# Side-chain swaps in a minibinder against ribosomal protein S18-alanine N-acetyltransferase

The target is ribosomal protein S18-alanine N-acetyltransferase from Methanosarcinales.

Target sequence: MLFIRPFQPEDFNDVIEIERQVFCEHDPYVYMELYESVPDGFYVAIMDGEMVGYVVGFISIPIRGRVFTLAVKEDCRSMGIGTQLMDKICETLKNNGSDEATLEVRISNIPAQHFYMKQGFVPSWVERGYYNDGEDALIMKKEL

Starting binder: MDNFERMLKVLGLTPNELGEALAIGLVEIFELQKLDIKREFPGDIEKQAEFAKELEKEFDERMEEIFKKAEYYAKKN

All structures and binding effects here come from computation, not measurement.

## Glutamate in place of Ala21, methionine in place of Arg62

Q: Binder Ala21, in helix 2, rests against target Tyr29, while Arg62, in helix 3, forms salt bridges with target Glu33 and Glu36. What's the verdict on these swaps?

A: Unfavourable, with weaker predicted binding, so the starting design remains the current lead. Met62 loses both bridges, and Glu21 brings negative charge near target Asp27. Either could hurt.

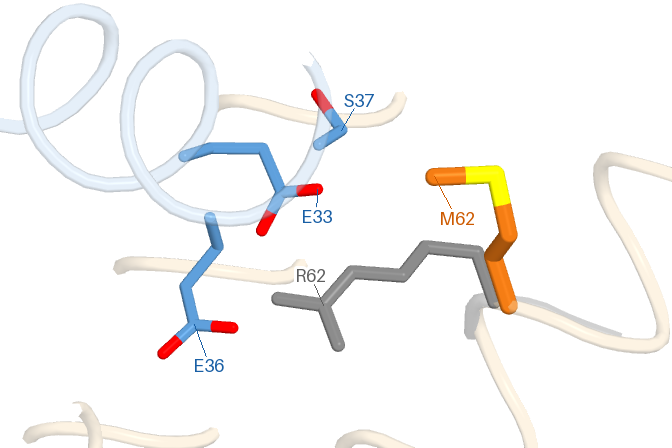
Methionine (orange) in place of Arg62 (gray), with target Glu33, Glu36 and Ser37 (blue). Only one of the repeated predictions is pictured each time, with dashes for its possible hydrogen bonds; a bond that most other predictions lack is treated as absent in the text.

## Methionine in place of Phe4, tryptophan in place of Glu28

Q: Binder Phe4, in helix 1, grazes target Glu36. Glu28, in helix 2, hydrogen-bonds to target His26 and touches Val30. Judge this variant: does binding drop?

A: No, predicted binding holds steady. Trp28 trades the hydrogen bond for added contact with target Asp27 and Phe68, and the Met4 backbone bonds to Glu36. Neither swap is kept.

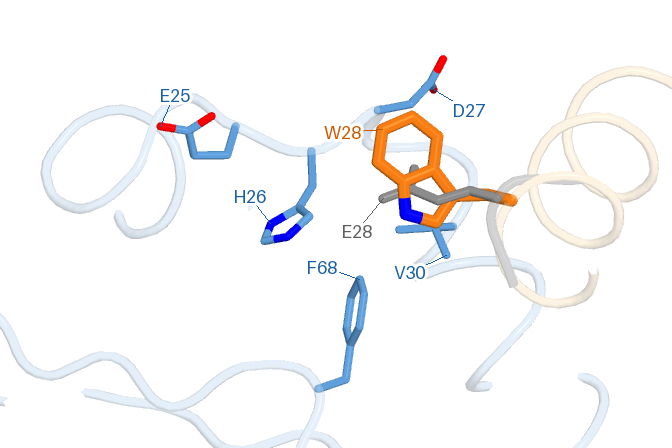
Tryptophan in place of Glu28, with target His26, Asp27, Val30 and Phe68.

## Asparagine in place of Met7, lysine in place of Gln33

Q: Binder Met7 lies against target Pro9, Met32 and Glu36, and Gln33 hydrogen-bonds to the backbone of target Ser60. Would these swaps likely compromise the hold?

A: Unlikely; the modelled hold stays about the same, and neither is kept. Asn7 gains a hydrogen bond to target Glu36, perhaps offsetting the one Lys33 gives up.

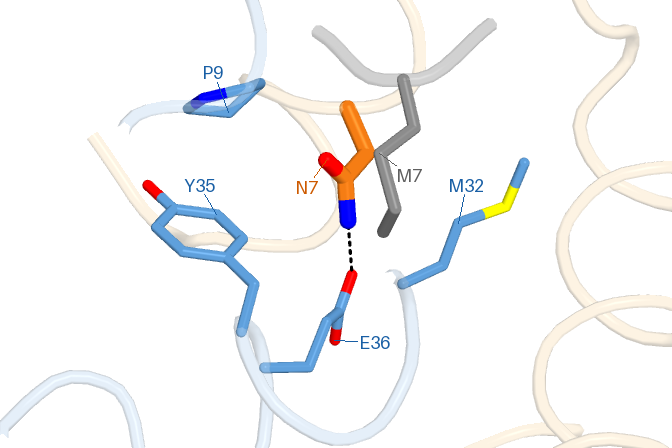
Asparagine in place of Met7, with target Pro9, Met32, Tyr35 and Glu36.

## Asparagine in place of Glu28, methionine in place of Arg39

Q: Binder Glu28 bonds to target His26. Further along helix 2, Arg39 bridges target Glu104 and Glu127, near the like-charged Arg66. Would these swaps strengthen the grip?

A: No, predicted binding stays roughly where it was, and the current lead stands. Asn28 touches only target Val30. Met39 settles against target Thr102, Trp125 and Ile139, which may compensate for the lost bridges.

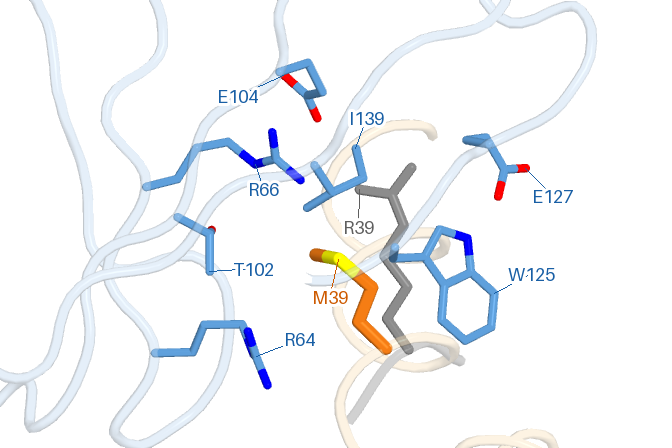
Methionine in place of Arg39, with target Thr102, Glu104, Trp125, Glu127 and Ile139.

## Tryptophan in place of Glu28, alone

Q: Binder Glu28 contacts target His26 and Val30. Claim: this variant binds better than the current lead. Agree or disagree?

A: Disagree; it's predicted to be about equal and is set aside. Trp28 touches both residues without the hydrogen bond, suggesting that bond matters little.

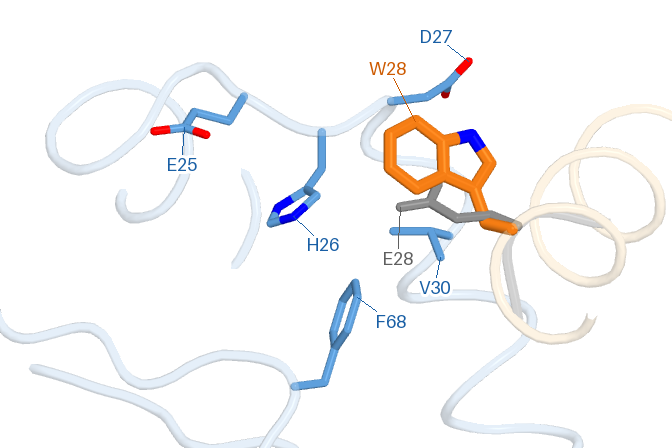
Tryptophan in place of Glu28, with target His26, Asp27, Val30 and Phe68.

## Isoleucine in place of both Asp36 and Phe51

Q: Binder Asp36 hydrogen-bonds to target Ser60 and pairs with Arg66. Phe51, in helix 3, leans on target Pro62. Is binding preserved?

A: No, predicted binding is reduced, and both swaps are dropped. Ile36 can make neither polar link, a plausible cause, though Ile51 also shifts its contact to target Ile61.

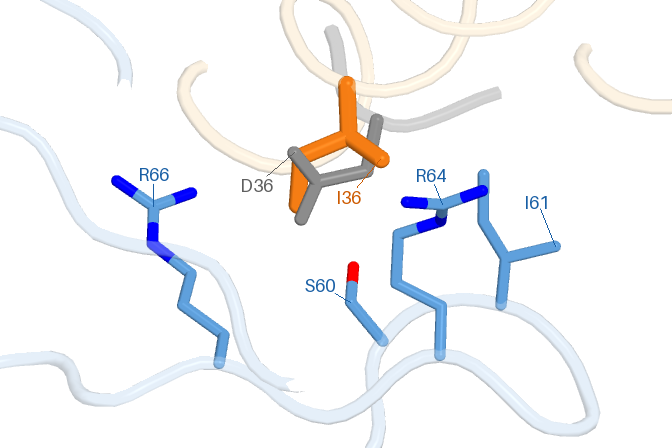
Isoleucine in place of Asp36, with target Ser60, Ile61, Arg64 and Arg66.

## Phenylalanine in place of Arg39

Q: Binder Arg39 pairs with target Glu104 and Glu127 and touches Ile139. What's the verdict on an aromatic ring here?

A: Strongly unfavourable, with far weaker predicted binding, so the current lead stays. No reliable bound arrangement emerges. Since flexible methionine is tolerated, the rigid ring may simply fit poorly.

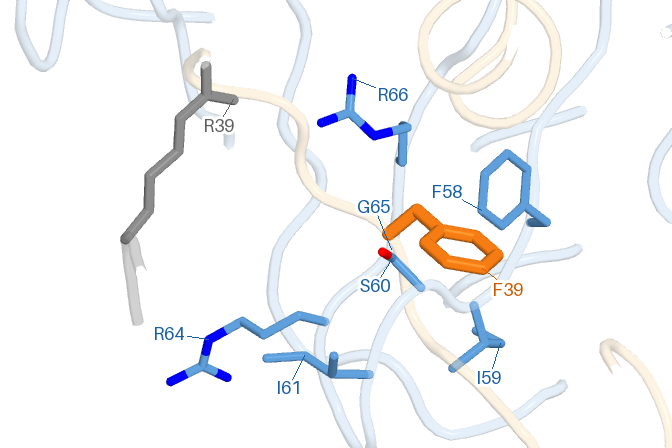
Phenylalanine in place of Arg39, overlaid on the earlier pose, with target Ser60, Ile61, Arg64 and Arg66.

## Phenylalanine in place of Glu28

Q: Binder Glu28 sits against target His26 and Val30. Judge the phenylalanine variant: does binding drop?

A: No, computed binding holds steady, and the swap is not kept. Phe28 meets target Val30 and Phe68. This position appears to accept quite different chemistries.

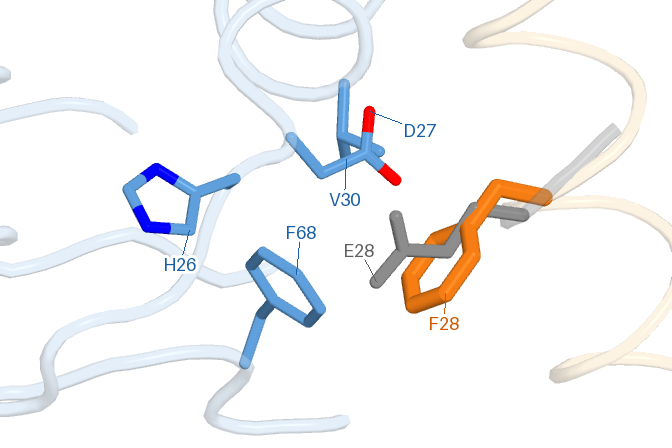
Phenylalanine in place of Glu28, with target His26, Asp27, Val30 and Phe68.

## Glycine in place of Ala23, arginine in place of Glu65

Q: Binder Ala23, in helix 2, and Glu65, in helix 3, make no lasting contact with the target. Would these swaps likely compromise the hold?

A: Unlikely; the predicted hold stays about the same, and neither carries forward. The new residues don't engage the target either, which probably explains it.

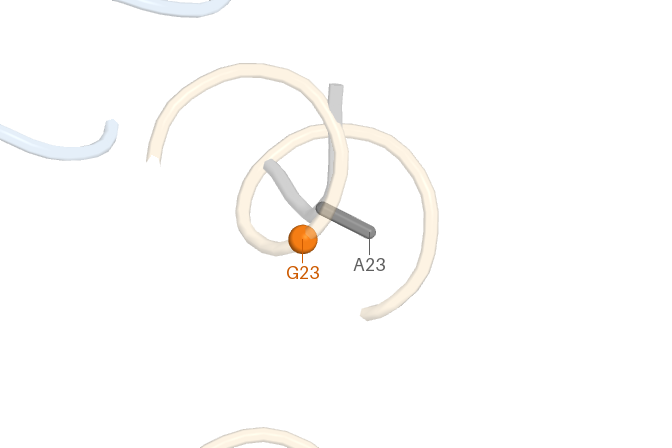
Glycine in place of Ala23, with no target residue near enough to draw.

## Tyrosine in place of Glu40, asparagine in place of Arg62

Q: Binder Glu40 pairs with target Arg64, and binder Arg62 with target Glu33 and Glu36. Would these swaps strengthen the grip?

A: No, the predicted grip weakens greatly, and both are discarded. The binder cannot be placed with confidence. Removing charge pairs at two sites may be responsible, but their shares are unknown.

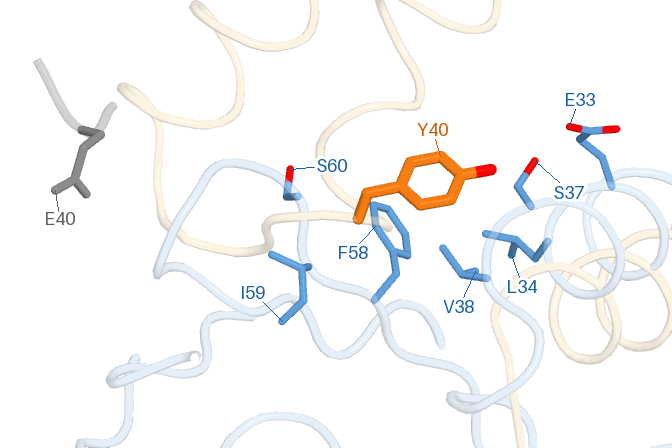
Tyrosine in place of Glu40, overlaid on the earlier pose, with target Leu34, Ser37, Phe58 and Ser60.

## Glutamine in place of Gly25, alanine in place of Leu26

Q: In binder helix 2, Gly25 scarcely reaches target Val30 and Glu33, while Leu26 touches Glu33. Claim: this variant beats the current lead. Agree or disagree?

A: Agree, it's predicted to bind better and becomes the current lead. Gln25 hydrogen-bonds to target Asp27 and nestles against Tyr29, Val30 and Glu33, while Ala26 still touches Glu33. Filling the space beside glycine probably helps, though neither swap is tested alone.

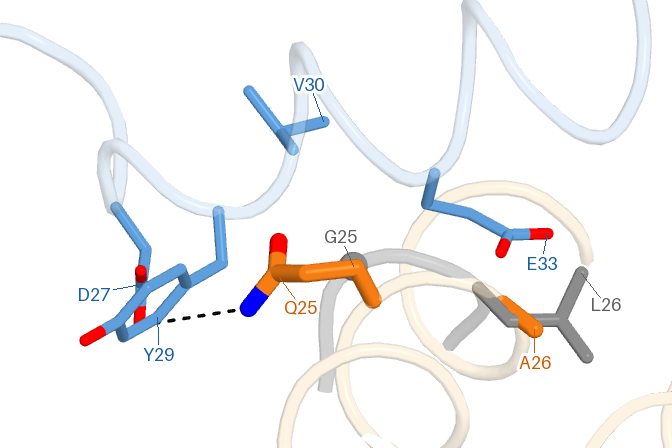
Glutamine and alanine in place of Gly25 and Leu26, with target Asp27, Tyr29, Val30 and Glu33.

## Histidine in place of Met7, alanine in place of Leu11

Q: Binder Met7 now touches target Met32, Tyr35 and Glu36, and Leu11 touches target Phe12, Tyr29 and Met32. Is binding preserved after these helix 1 swaps?

A: Preserved and improved in the prediction, so both join the current lead. His7 keeps those contacts, adds target Pro9 and hydrogen-bonds to Glu36, while Ala11 makes only faint contact. A ring that both packs and bonds may help, as might less bulk at position 11.

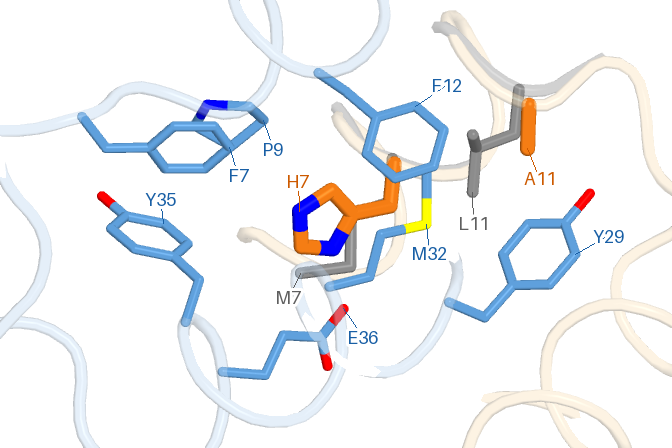
Histidine and alanine in place of Met7 and Leu11, with target Pro9, Phe12, Tyr29, Met32 and Glu36.

## Tryptophan in place of Leu13, phenylalanine in place of Gln25

Q: Leu13, in a binder loop, touches target Tyr29, and binder Gln25 bonds to target Asp27. What's the verdict on these swaps?

A: Strongly unfavourable, with far weaker predicted binding; neither is kept. Phe25 reaches target Leu34 and Phe68 but loses Asp27 and Tyr29. That may be the cost, though the bulkier Trp13, still on Tyr29, could contribute.

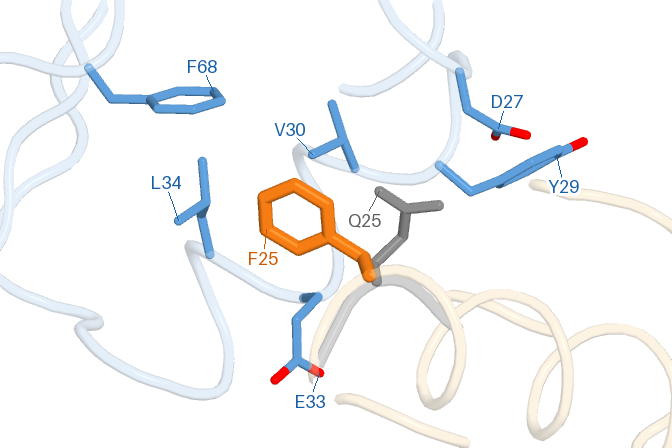
Phenylalanine in place of Gln25, with target Asp27, Tyr29, Leu34 and Phe68.

## Asparagine in place of Phe4, leucine in place of Arg6

Q: Binder Phe4 brushes target Glu36, while Arg6 hydrogen-bonds to target Gln8 and pairs with Glu10. Judge this variant: does binding drop?

A: Yes, predicted binding drops sharply, and the current lead stands. Asn4 remains marginal, while Leu6 touches target Pro9 and Glu10 without either polar link, making it the likelier cause.

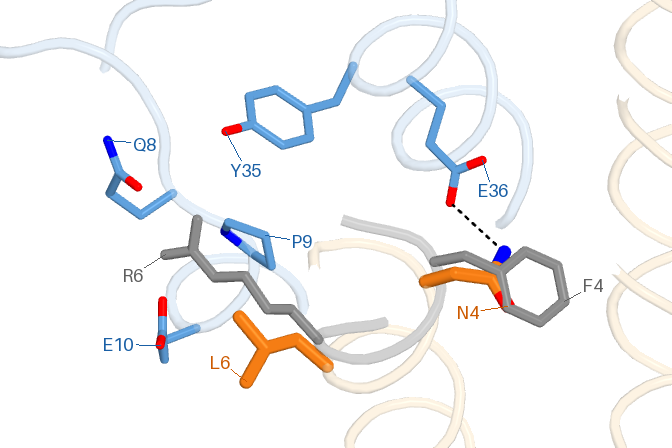
Asparagine and leucine in place of Phe4 and Arg6, with target Gln8, Pro9, Glu10 and Glu36.

## Threonine in place of Val10, glutamine in place of Arg39

Q: Binder Val10 rests on target Phe12, and Arg39 bridges target Glu104 and Glu127. Would these swaps likely compromise the hold?

A: Yes, severely in the prediction, so both are dropped. Gln39 exchanges salt bridges for hydrogen bonds to target Arg64 and Glu127, and Thr10 brings a hydroxyl to nonpolar target Phe12 and Met32. Methionine is tolerated at 39, so lost charge alone seems insufficient; polar groups on greasy surfaces may contribute.

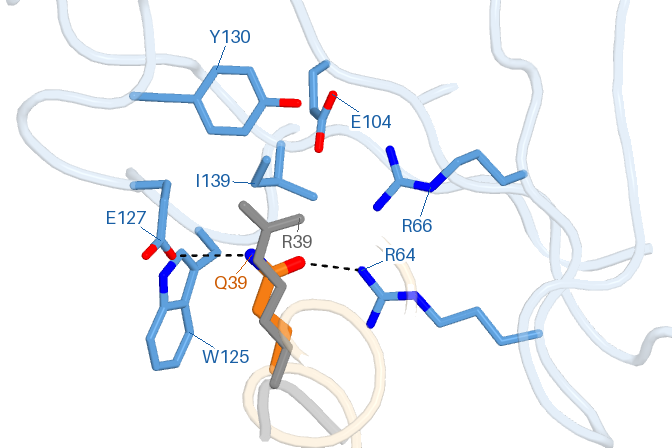
Glutamine in place of Arg39, with target Arg64, Glu104, Trp125 and Glu127.

## Arginine in place of Phe4

Q: Binder Phe4 only skims target Glu36. Would arginine strengthen the grip?

A: Yes, it strengthens predicted binding and enters the current lead. Arg4 lies along Glu36 and forms a salt bridge with it. Neither methionine nor asparagine offers that charge pairing, the likely source of the gain.

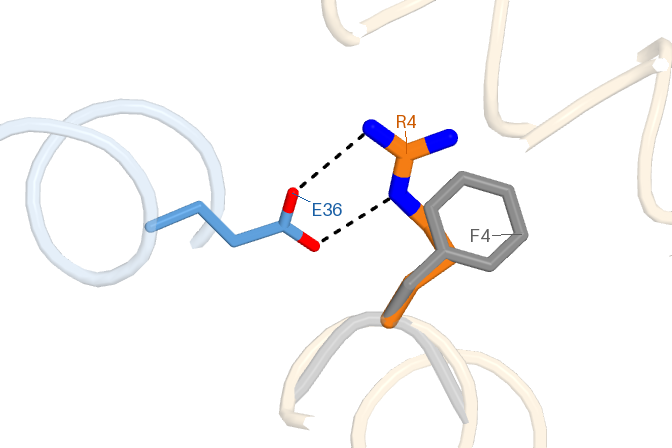
Arginine in place of Phe4, with target Glu36.

## Tyrosine in place of Leu22, threonine in place of Ile29

Q: In binder helix 2, Leu22 touches target Met32 and Glu33, and Ile29 sits among target Val30, Leu34 and Phe58. Claim: this variant binds better than the current lead. Agree or disagree?

A: Disagree; it's predicted to bind far worse and is discarded. Tyr22 gains a hydrogen bond to target Glu36, but Thr29 retains only Phe58, and binder Gln25 loses target Asp27 and Tyr29. Thinner hydrophobic packing or crowding by tyrosine could be responsible.

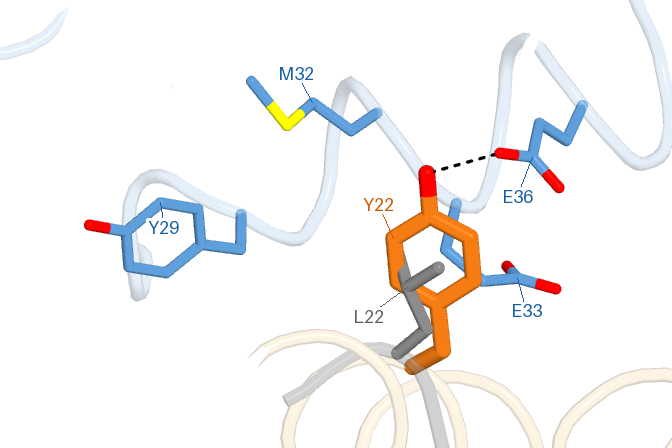
Tyrosine in place of Leu22, with target Tyr29, Met32, Glu33 and Glu36.

## Histidine in place of Arg62

Q: Binder Arg62 bridges target Glu33 and Glu36 and touches Ser37. Is binding preserved?

A: No, predicted binding is reduced, so arginine stays. His62 hydrogen-bonds to Glu33 but forms neither bridge, and binder Gln25 loses its bond to target Asp27. Shorter and mostly uncharged, histidine probably suits this acidic patch less well.

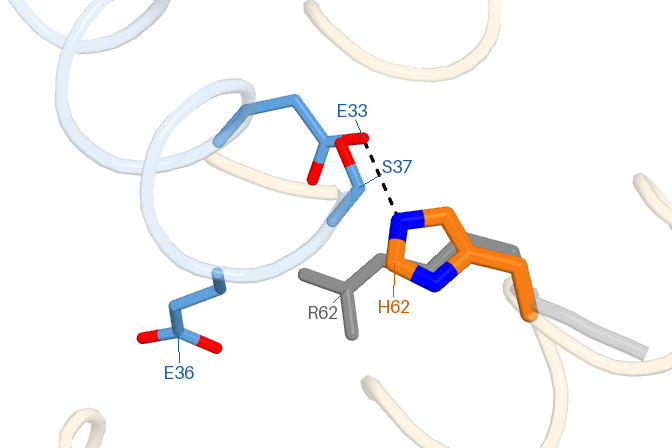
Histidine in place of Arg62, with target Glu33, Glu36 and Ser37.

## What this target wants from a binder

The best design carries Arg4, His7, Ala11, Gln25 and Ala26. It is predicted to bind far better than the start, with a confidently modelled interface.

Final sequence: MDNRERHLKVAGLTPNELGEALAIQAVEIFELQKLDIKREFPGDIEKQAEFAKELEKEFDERMEEIFKKAEYYAKKN

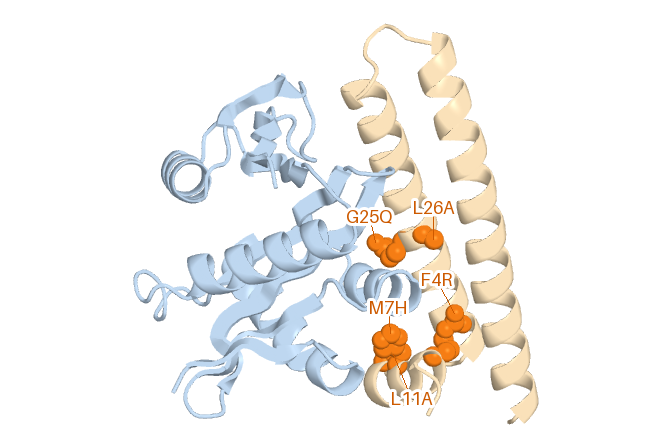
The final complex, with the target pale blue, the binder pale orange and changed side chains as orange spheres.

The predictions favour long, positive side chains facing the target's Glu10, Glu33 and Glu36, supplied by binder Arg4, Arg6 and Arg62. They also favour side chains that both pack and hydrogen-bond: Gln25 at target Asp27 and His7 at target Glu36, each tested only alongside a nearby alanine.

Along binder helix 2, they favour keeping hydrophobic Leu22 and Ile29, and acidic Asp36 and Glu40 opposite target Arg66 and Arg64, though this evidence comes from paired swaps. Position 39 accepts arginine or, apparently, methionine, and position 28 is permissive.

The predictions argue against phenylalanine at 39 and histidine at 62. Less certainly, they discourage aromatic bulk at binder positions 13, 22 and 25, threonine at 10 and 29, and glutamine at 39.